Researcher: An exposed helical leucine, with arginines nearby, marks this site on MerD, a helix-turn-helix transcriptional regulator from Pseudomonadota.

The target sequence is: MNAYTVSRLAHDAGVSVHVVRDYLLRGLLRPAARTAGGYGVFDADALQRLCFVRAAFEAGVGLDVLTRLCRALDAPDAGEAAAWLAELRQLVERRQRALTGLEAQLTALRAEVARQEGALP

The starting 94-residue minibinder is: SSLEELENKLLEAIEELDENGKTHPEVIGFLFRMEFQLFDAAFEKNYNVSDEVMSKFYEFFSILDELEDGEYDKELAVKAVKTYVEILELLMSQ

Here is the predicted structure of the unmutated complex.
Amino acid sequence: MNAYTVSRLAHDAGVSVHVVRDYLLRGLLRPAARTAGGYGVFDADALQRLCFVRAAFEAGVGLDVLTRLCRALDAPDAGEAAAWLAELRQLVERRQRALTGLEAQLTALRAEVARQEGALP
Amino acid sequence: SSLEELENKLLEAIEELDENGKTHPEVIGFLFRMEFQLFDAAFEKNYNVSDEVMSKFYEFFSILDELEDGEYDKELAVKAVKTYVEILELLMSQ
């Protein structure tokens, strides 16, 4: 079994050590075990969690939503986690629709600007 | 006063590591144990941590980065211990 240190986890996820520490502090990430020396080590599930949280954050999901989801995933109540995952899916779908609408509006504005530039002397 | 006793014990531990010929990596390892104790303390608060405490955590992280990247600096290690105790004090007062 491969155990990740903080440095190795950050490297494999393509983030800085500061991101890993921040996620640990916020409860977005937890170690899989502690060494005899008392510091945490991480496993493949922790790497998946880190990559998931990073992707969601970069997609515009708020930290408060992600914190609550991670707490539910770490709790024994699987029903609560399922509810939060459904809510996150709804949020992602709403954002996709909003971005699609924004792209259409930007296309229309670019066309208007091009007509104005073409009409200039 | 019990946090003062903890601080003194931790400072004595750093002196013992230094005096017993312990290397810079072993002192840094000791400080990293304290870091994970702080993550445990945040967990005990359900990650309900004030902005003041967050600022002190970032200060602590910055000190550890300096020690990890630079030459051994006992005064910086002492500052790490004091920052650790300050974080514990703030968490206890929440």
């Amino acid at each position: 079994m491969n155990a990740y240190t903080v440095s190795r986890l950050a490297h494999d996820a393509g983030v800085s050590v500061h991101v890993v520490r921040d996620y640990l502090l916020r409860g977005l990430l937890r170690p899989a075990a502690r060494t005899a020396g008392g510091y945490g080590v991480f496993d493949a599930d922790a790497l998946q969690r880190l990559c998931f949280v990073r992707a969601a954050f970069e997609a515009g999901v708020g930290l408060d939503v992600l914190t609550r989801l991670c707490r539910a995933l770490d709790a024994p109540d699987a029903g609560e986690a399922a509810a939060w995952l459904a809510e996150l899916r709804q949020l992602v779908e709403r954002r996709q629709r909003a971005l699609t609408g924004l792209e259409a509006q930007l296309t229309a504005l670019r066309a208007e600007v091009a007509r104005q530039e073409g009409a200039l002397p | 006063s019990s946090l003062e006793e903890l601080e003194n014990k931790l400072l004595e531990a750093i002196e013992e590591l230094d005096e017993n010929g312990k290397t810079h990596p072993e002192v840094i390892g000791f400080l990293f144990r304290m870091e994970f104790q702080l993550f445990d303390a945040a967990f005990e608060k359900n990650y309900n941590v004030s902005d003041e405490v967050m600022s002190k955590f970032y200060e602590f992280f910055s000190i550890l980065d300096e020690l990890e990247d630079g030459e051994y600096d006992k005064e910086l290690a002492v500052k790490a211990v004091k920052t650790y105790v300050e974080i514990l004090e703030l968490l206890m007062s929440q």

How do they meet?

Modeller: The binder's second and third helices cover the target's Leu25 and Arg21, while binder Phe36 sits among target Val6, Leu24, Tyr39 and Phe42. All structures and binding outcomes here are computed predictions, not measurements.

Researcher: Where does replacing the binder's aspartate 65 with asparagine leave it relative to the start?

Modeller: Ahead in predicted binding, so it becomes the best design so far. Position 65 gives up its hydrogen bond to target His18 and salt bridge to target Arg21, but binder Glu68 and Leu64 now engage that arginine, which may more than compensate.

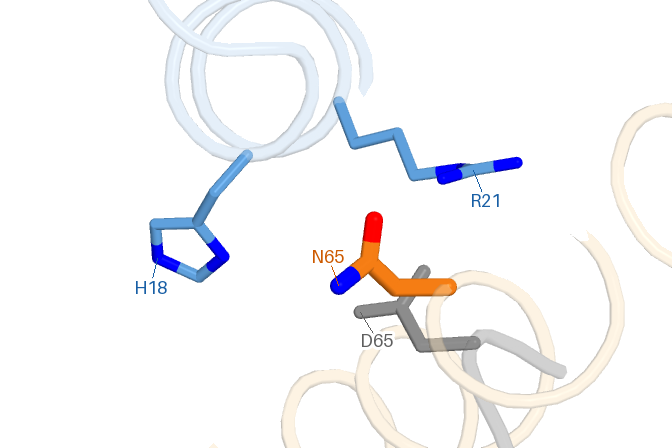
Aspartate 65 to asparagine near target His18 and Arg21, with the old side chain gray, the new one orange and target residues blue. Dashes in these pictures mark polar contacts in a single prediction; the discussion ignores those that don't recur across predictions.

Researcher: Is a design adding arginine 33 to lysine, alanine 42 to valine and methionine 54 to arginine predicted to bind better?

Modeller: Yes, and all three carry forward. Binder Val42 rests against target Leu25, which alanine only grazed, and Lys33 still lies against target Gly37 and Gly38. Binder Arg54 leaves that leucine and sits near the like-charged target Arg26. Better hydrophobic packing from valine may help, but no replacement is isolated.

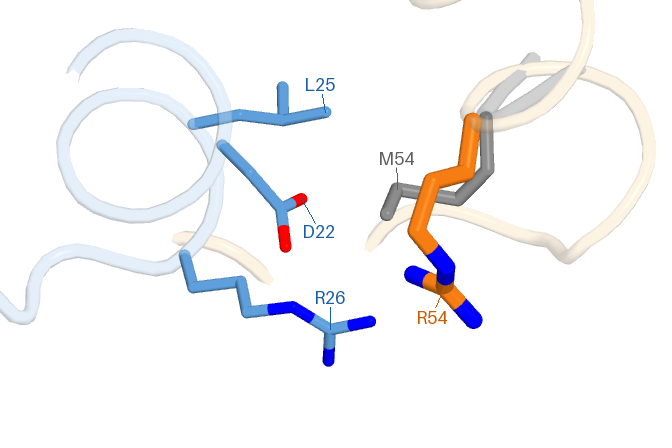
Methionine 54 to arginine, with target Asp22, Leu25 and Arg26.

Researcher: What happens with glutamate 35 to glutamine, phenylalanine 36 to asparagine, phenylalanine 61 to tyrosine and glutamate 68 to arginine?

Modeller: Binding probably deteriorates sharply, and no reliable arrangement of the complex emerges. The binder loses an acid that paired with target Arg21 and a ring that filled the hydrophobic pocket; either could matter.

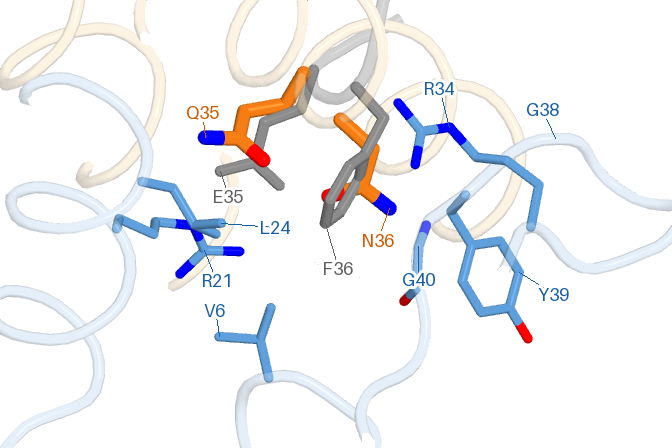
Phenylalanine 36 to asparagine and glutamate 35 to glutamine, overlaid on the earlier pose near target Arg21, Leu24 and Tyr39.

Researcher: Where does phenylalanine 36 to isoleucine alone stand?

Modeller: Far behind the best design so far, by prediction. Isoleucine reaches target Pro31, Gly40 and Phe42 but misses Val6, Leu24 and Tyr39. Being hydrophobic seems insufficient without the flat ring's shape and reach.

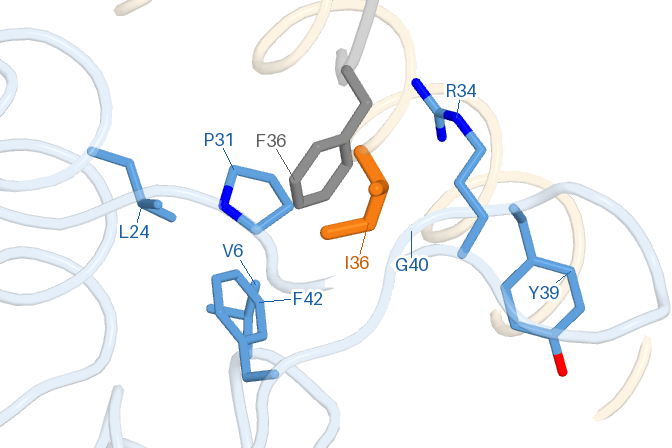
Phenylalanine 36 to isoleucine among target Val6, Leu24, Tyr39 and Phe42.

Researcher: Does glutamine 37 to aspartate make a better binder?

Modeller: No, it is predicted comparable and is not kept. Glutamine had no lasting contact, whereas aspartate forms a salt bridge with target Arg34. The cost of pulling both charges from water may offset their attraction.

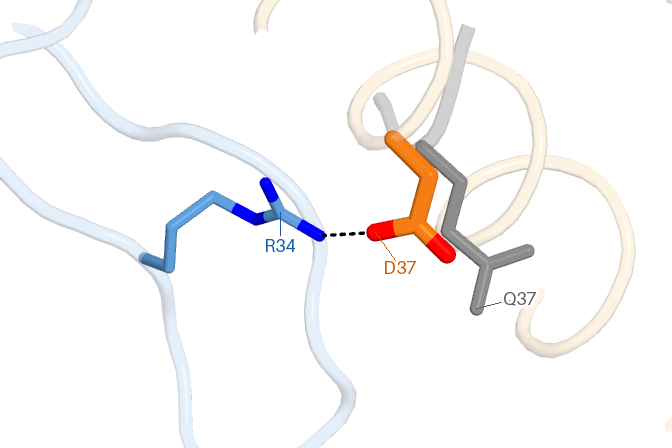
Glutamine 37 to aspartate beside target Arg34.

Researcher: How does binding respond to tyrosine 47 to histidine, phenylalanine 61 to isoleucine and leucine 64 to isoleucine?

Modeller: It probably weakens greatly, and the binder cannot be placed with confidence. Of the original residues, only Phe61 packed firmly, against target Arg21 and Leu25, so losing its ring is a plausible but unproven cause.

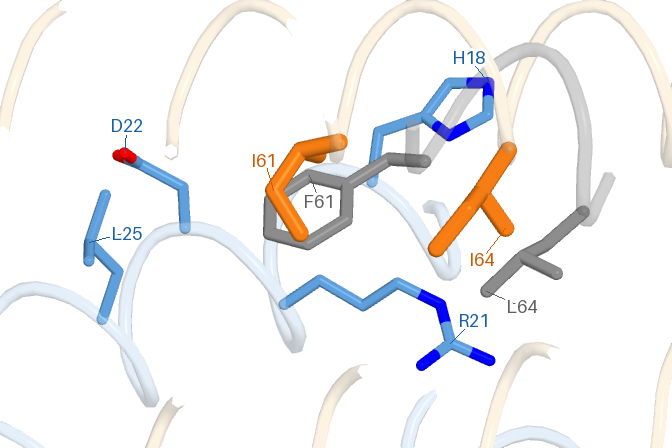
Phenylalanine 61 and leucine 64, each to isoleucine, near target Arg21 and Leu25.

Researcher: How does phenylalanine 32 to leucine compare with the best design so far?

Modeller: Level in the prediction, so it is set aside. Both side chains lean on target Tyr39, suggesting that this contact does not require an aromatic partner.

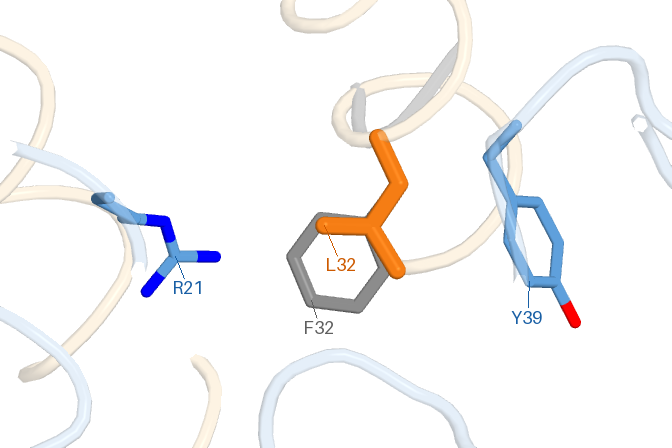
Phenylalanine 32 to leucine, with target Arg21 and Tyr39.

Researcher: Is glutamate 68 to asparagine expected to improve binding?

Modeller: No, it is predicted worse. The hydrogen bond to target Ser7 disappears, and the shorter, neutral amide finds no stable partner. Binder Phe61 also slips off target Leu25. Lost reach or lost charge could be responsible.

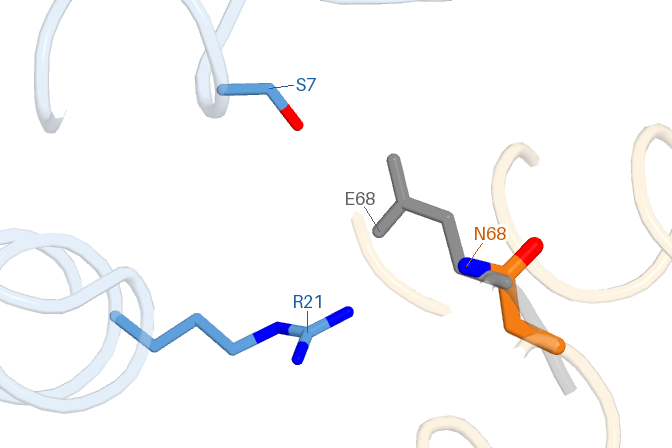
Glutamate 68 to asparagine, with target Ser7 and Arg21.

Researcher: What happens with glutamate 68 to aspartate?

Modeller: Binding probably stays level, and glutamate remains. Aspartate only brushes target Ser7, yet avoids the penalty of the similarly sized asparagine. Negative charge near target Arg21 may therefore matter more than that hydrogen bond.

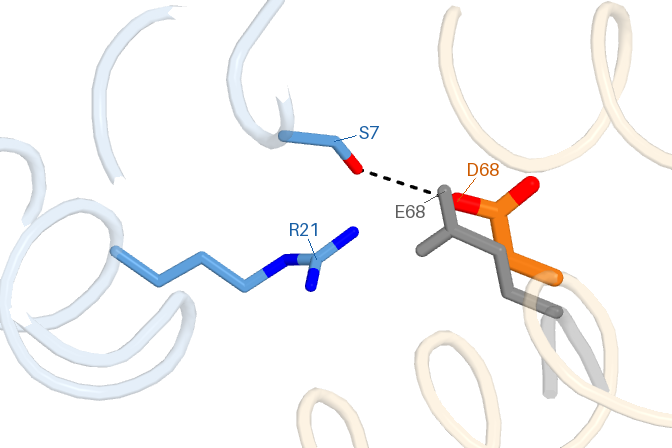
Glutamate 68 to aspartate, with target Ser7 and Arg21.

Researcher: Where does a design with lysine 33 to glutamine, glutamate 35 to threonine, phenylalanine 36 to tryptophan and phenylalanine 39 to tyrosine stand?

Modeller: Far behind in predicted binding, with no trustworthy placement. It removes an acidic partner of target Arg21 and enlarges both rings that touched target Leu24. Lost attraction and crowding are possible causes that cannot be separated here.

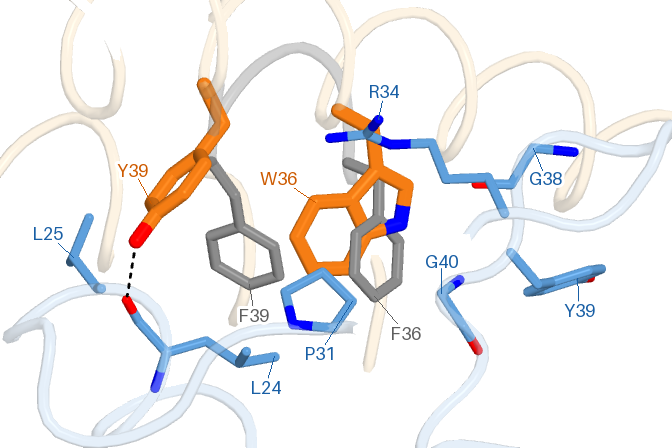
Phenylalanine 36 to tryptophan and phenylalanine 39 to tyrosine, near target Leu24, Leu25 and Pro31.

Researcher: Do lysine 33 to arginine, asparagine 46 to glycine and glycine 70 to lysine give a better binder?

Modeller: No, predicted binding is comparable, and none is kept. Arginine covers target Gly37 and Gly38 as lysine did. In the binder's loops, Gly46 makes a backbone hydrogen bond to target Arg71, while position 70 still has no regular partner.

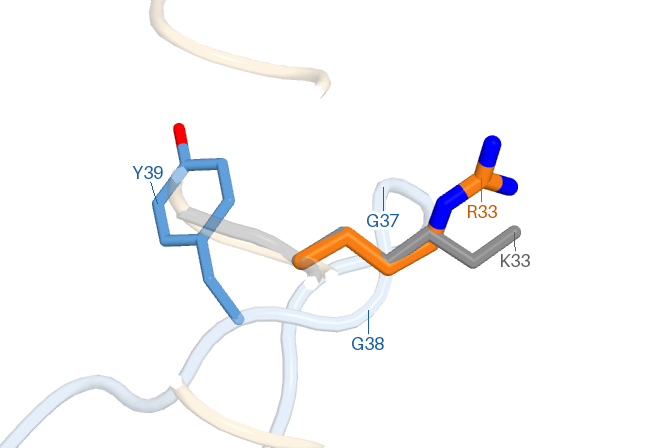
Lysine 33 to arginine beside target Gly37, Gly38 and Tyr39.

Researcher: What follows from isoleucine 28 to tyrosine, phenylalanine 32 to leucine, glutamine 37 to aspartate and phenylalanine 43 to asparagine?

Modeller: Binding probably improves, making this the best design so far. Binder Tyr28 hydrogen-bonds to target Arg21, which isoleucine did not engage. Target Arg34 gains a salt bridge from binder Asp37 and a backbone hydrogen bond from Phe36, while binder position 43 lets go of target Arg30. The replacements at 32 and 37 were each neutral alone, so the gain presumably comes from the other two or from the combination.

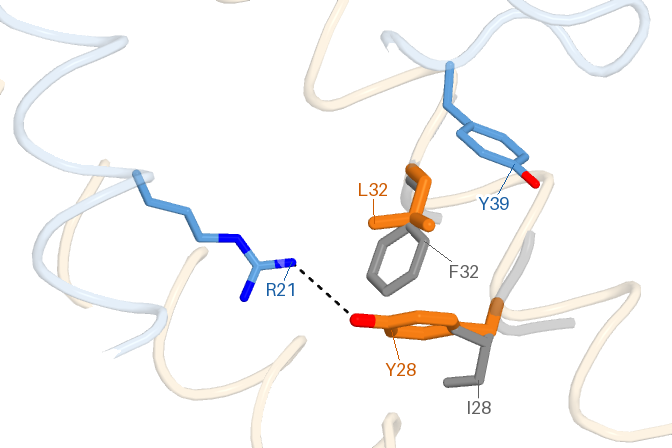
Phenylalanine 32 to leucine and isoleucine 28 to tyrosine, with target Arg21 and Tyr39.

Researcher: Against that design, where do glycine 29 to threonine, leucine 32 to methionine, phenylalanine 36 to tryptophan and phenylalanine 57 to leucine land?

Modeller: Behind it, by prediction. Binder Thr29 gains a backbone hydrogen bond to target Tyr39, but Trp36 misses target Val6 and loses the backbone bond to target Arg34. Binder Tyr28 and Asp37 also lose their bonds to the arginines. The bulkier ring may shift the helix, though its effect is not isolated.

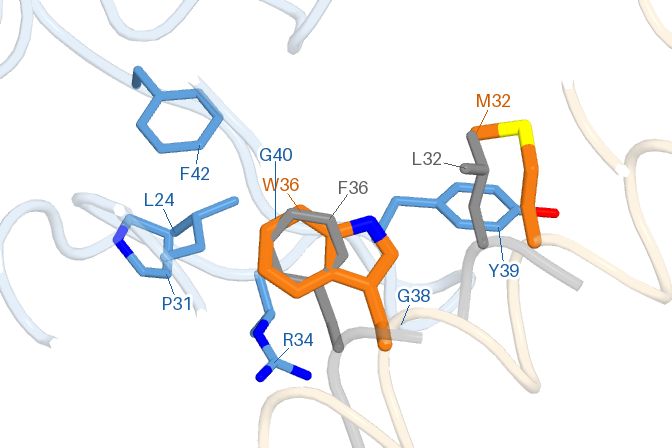
Phenylalanine 36 to tryptophan and leucine 32 to methionine, near target Leu24, Arg34 and Tyr39.

Researcher: Is the design with phenylalanine 36 to valine the better binder?

Modeller: No, it is predicted worse. Valine touches target Arg34 and Tyr39 but loses Val6, Leu24, Pro31, Gly40 and Phe42. Like isoleucine, it seems too short to fill the pocket.

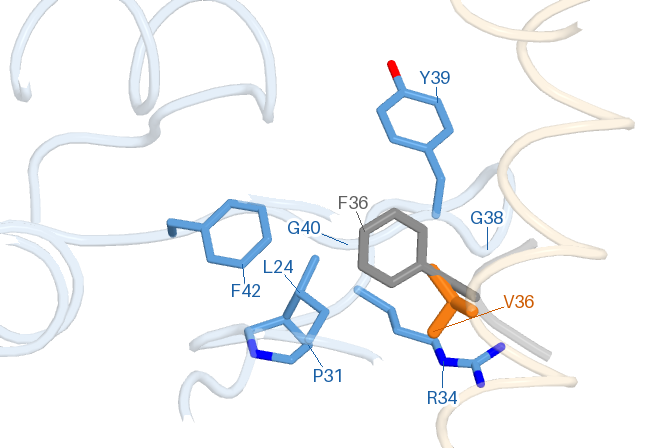
Phenylalanine 36 to valine among target Leu24, Arg34, Tyr39 and Phe42.

Researcher: What happens with phenylalanine 39 to tyrosine, asparagine 46 to glycine, valine 53 to alanine and serine 62 to glycine?

Modeller: Binding probably holds level, so none carries forward. The new tyrosine preserves packing against target Leu24 and Leu25, and the other positions had little or no contact to lose. Binder Tyr28 loses its hydrogen bond while Arg54 pairs with target Asp22, perhaps an even trade.

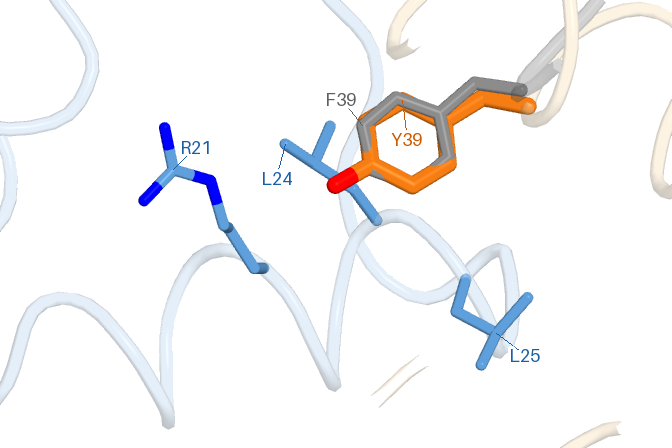
Phenylalanine 39 to tyrosine beside target Arg21, Leu24 and Leu25.

Researcher: Where do tyrosine 28 to tryptophan, phenylalanine 57 to tryptophan and tyrosine 58 to phenylalanine leave the binder?

Modeller: Far behind in modelled binding. Removing the tyrosine hydroxyls removes hydrogen bonds to target Arg21 and Asp22. Binder Trp57 still meets target Leu25, but binder Tyr47 loses its packing there. Both the missing polar bonds and the added bulk could contribute.

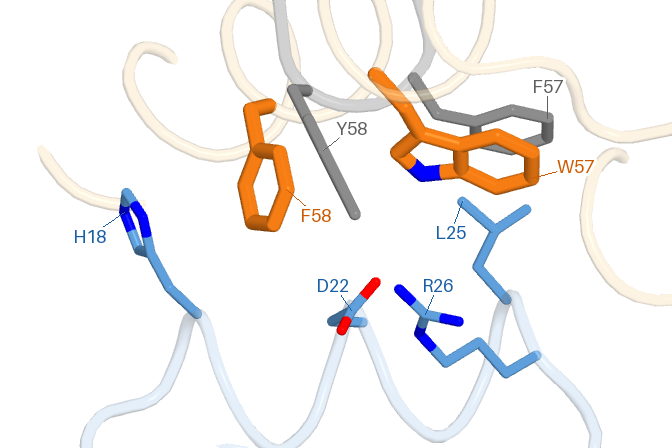
Tyrosine 58 to phenylalanine and phenylalanine 57 to tryptophan, near target His18, Asp22 and Leu25.

Researcher: Is binding expected to improve with tyrosine 28 to histidine, glutamate 35 to alanine, aspartate 37 to methionine and phenylalanine 61 to proline?

Modeller: No, it is predicted far worse, and the complex has no dependable geometry. Every replaced residue engaged target Arg21 or Arg34. Proline, lacking a backbone amide hydrogen, may also disrupt the binder's third helix.

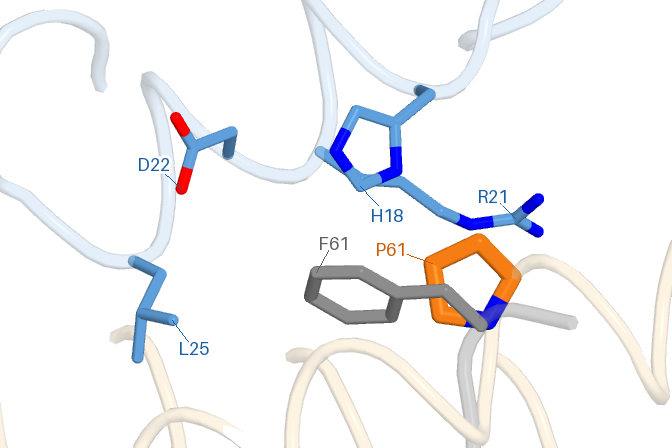
Phenylalanine 61 to proline, overlaid on the earlier pose near target Arg21 and Leu25.

Researcher: What comes of lysine 33 to asparagine, phenylalanine 36 to glutamate, arginine 54 to valine and glutamate 68 to phenylalanine?

Modeller: Binding probably falls steeply. Binder Asn33 hydrogen-bonds to target Arg34, and Glu36 to the backbone of target Gly40, but most pocket packing vanishes. Binder Val54 scarcely reaches target Leu25, and position 68 loses its charge and its bond to target Ser7. The new polar contacts apparently cannot repay those losses.

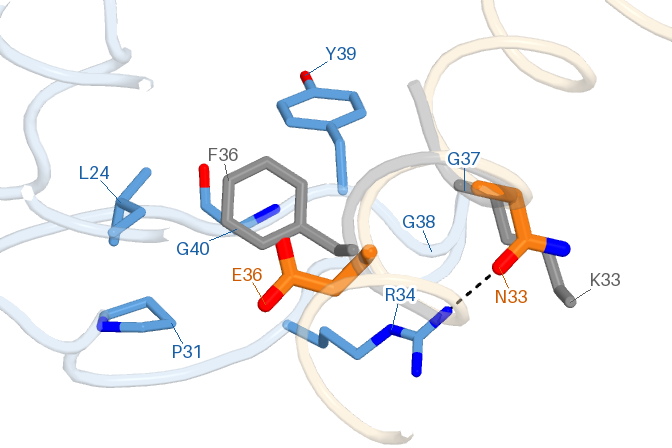
Phenylalanine 36 to glutamate and lysine 33 to asparagine, near target Arg34, Gly38 and Gly40.

Researcher: Where does phenylalanine 39 to arginine stand?

Modeller: Far behind the best design so far, by prediction. Arginine still lies against target Leu24 and Leu25 and adds a hydrogen bond to the backbone of target Arg21, but binder Phe36 loses touch with target Val6 and Arg34. A flexible cation probably suits this arginine-flanked leucine patch less well than a ring.

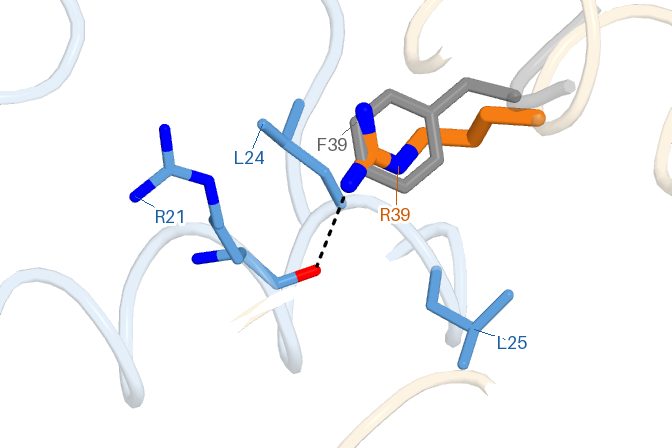
Phenylalanine 39 to arginine beside target Arg21, Leu24 and Leu25.

Researcher: Which design is best overall?

Modeller: The one carrying Tyr28, Leu32, Lys33, Asp37, Val42, Asn43, Arg54 and Asn65. It is predicted to bind far better than the start, with a confidently modelled interface.

Its sequence is: SSLEELENKLLEAIEELDENGKTHPEVYGFLLKMEFDLFDAVNEKNYNVSDEVRSKFYEFFSILNELEDGEYDKELAVKAVKTYVEILELLMSQ

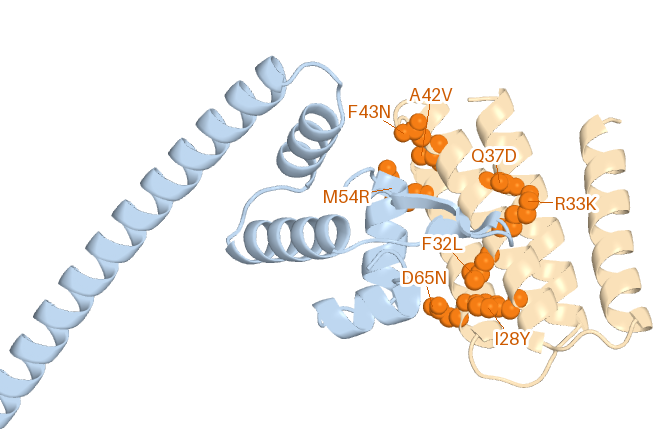
The final complex, with the target pale blue, the binder pale orange and side chains that differ from the start as orange spheres.

Researcher: What does this target want from a binder?

Modeller: The predictions favor phenylalanine at binder position 36, filling the pocket lined by target Val6, Leu24, Pro31, Tyr39 and Phe42. They also favor an uncharged ring at binder position 39, which joins Val42, Tyr47, Phe57 and Phe61 around target Leu25. At binder position 32, leucine or phenylalanine serves.

Around that core, the favored design meets target Arg21 with Glu35 and Tyr28, target Arg34 with Asp37 and Asp40, and target Asp22 with the hydroxyl of Tyr58, although their individual benefits are unproven. Single replacements support neutral asparagine over aspartate at binder position 65, and an acid at 68.

The predictions argue against smaller, branched residues at 36, arginine at 39 and neutralizing 68. Designs with tryptophan or polar residues at 36, or without Phe61, also fall behind, though always alongside other replacements. An extra hydrogen bond or salt bridge does not by itself ensure better predicted binding, especially when aromatic packing is lost.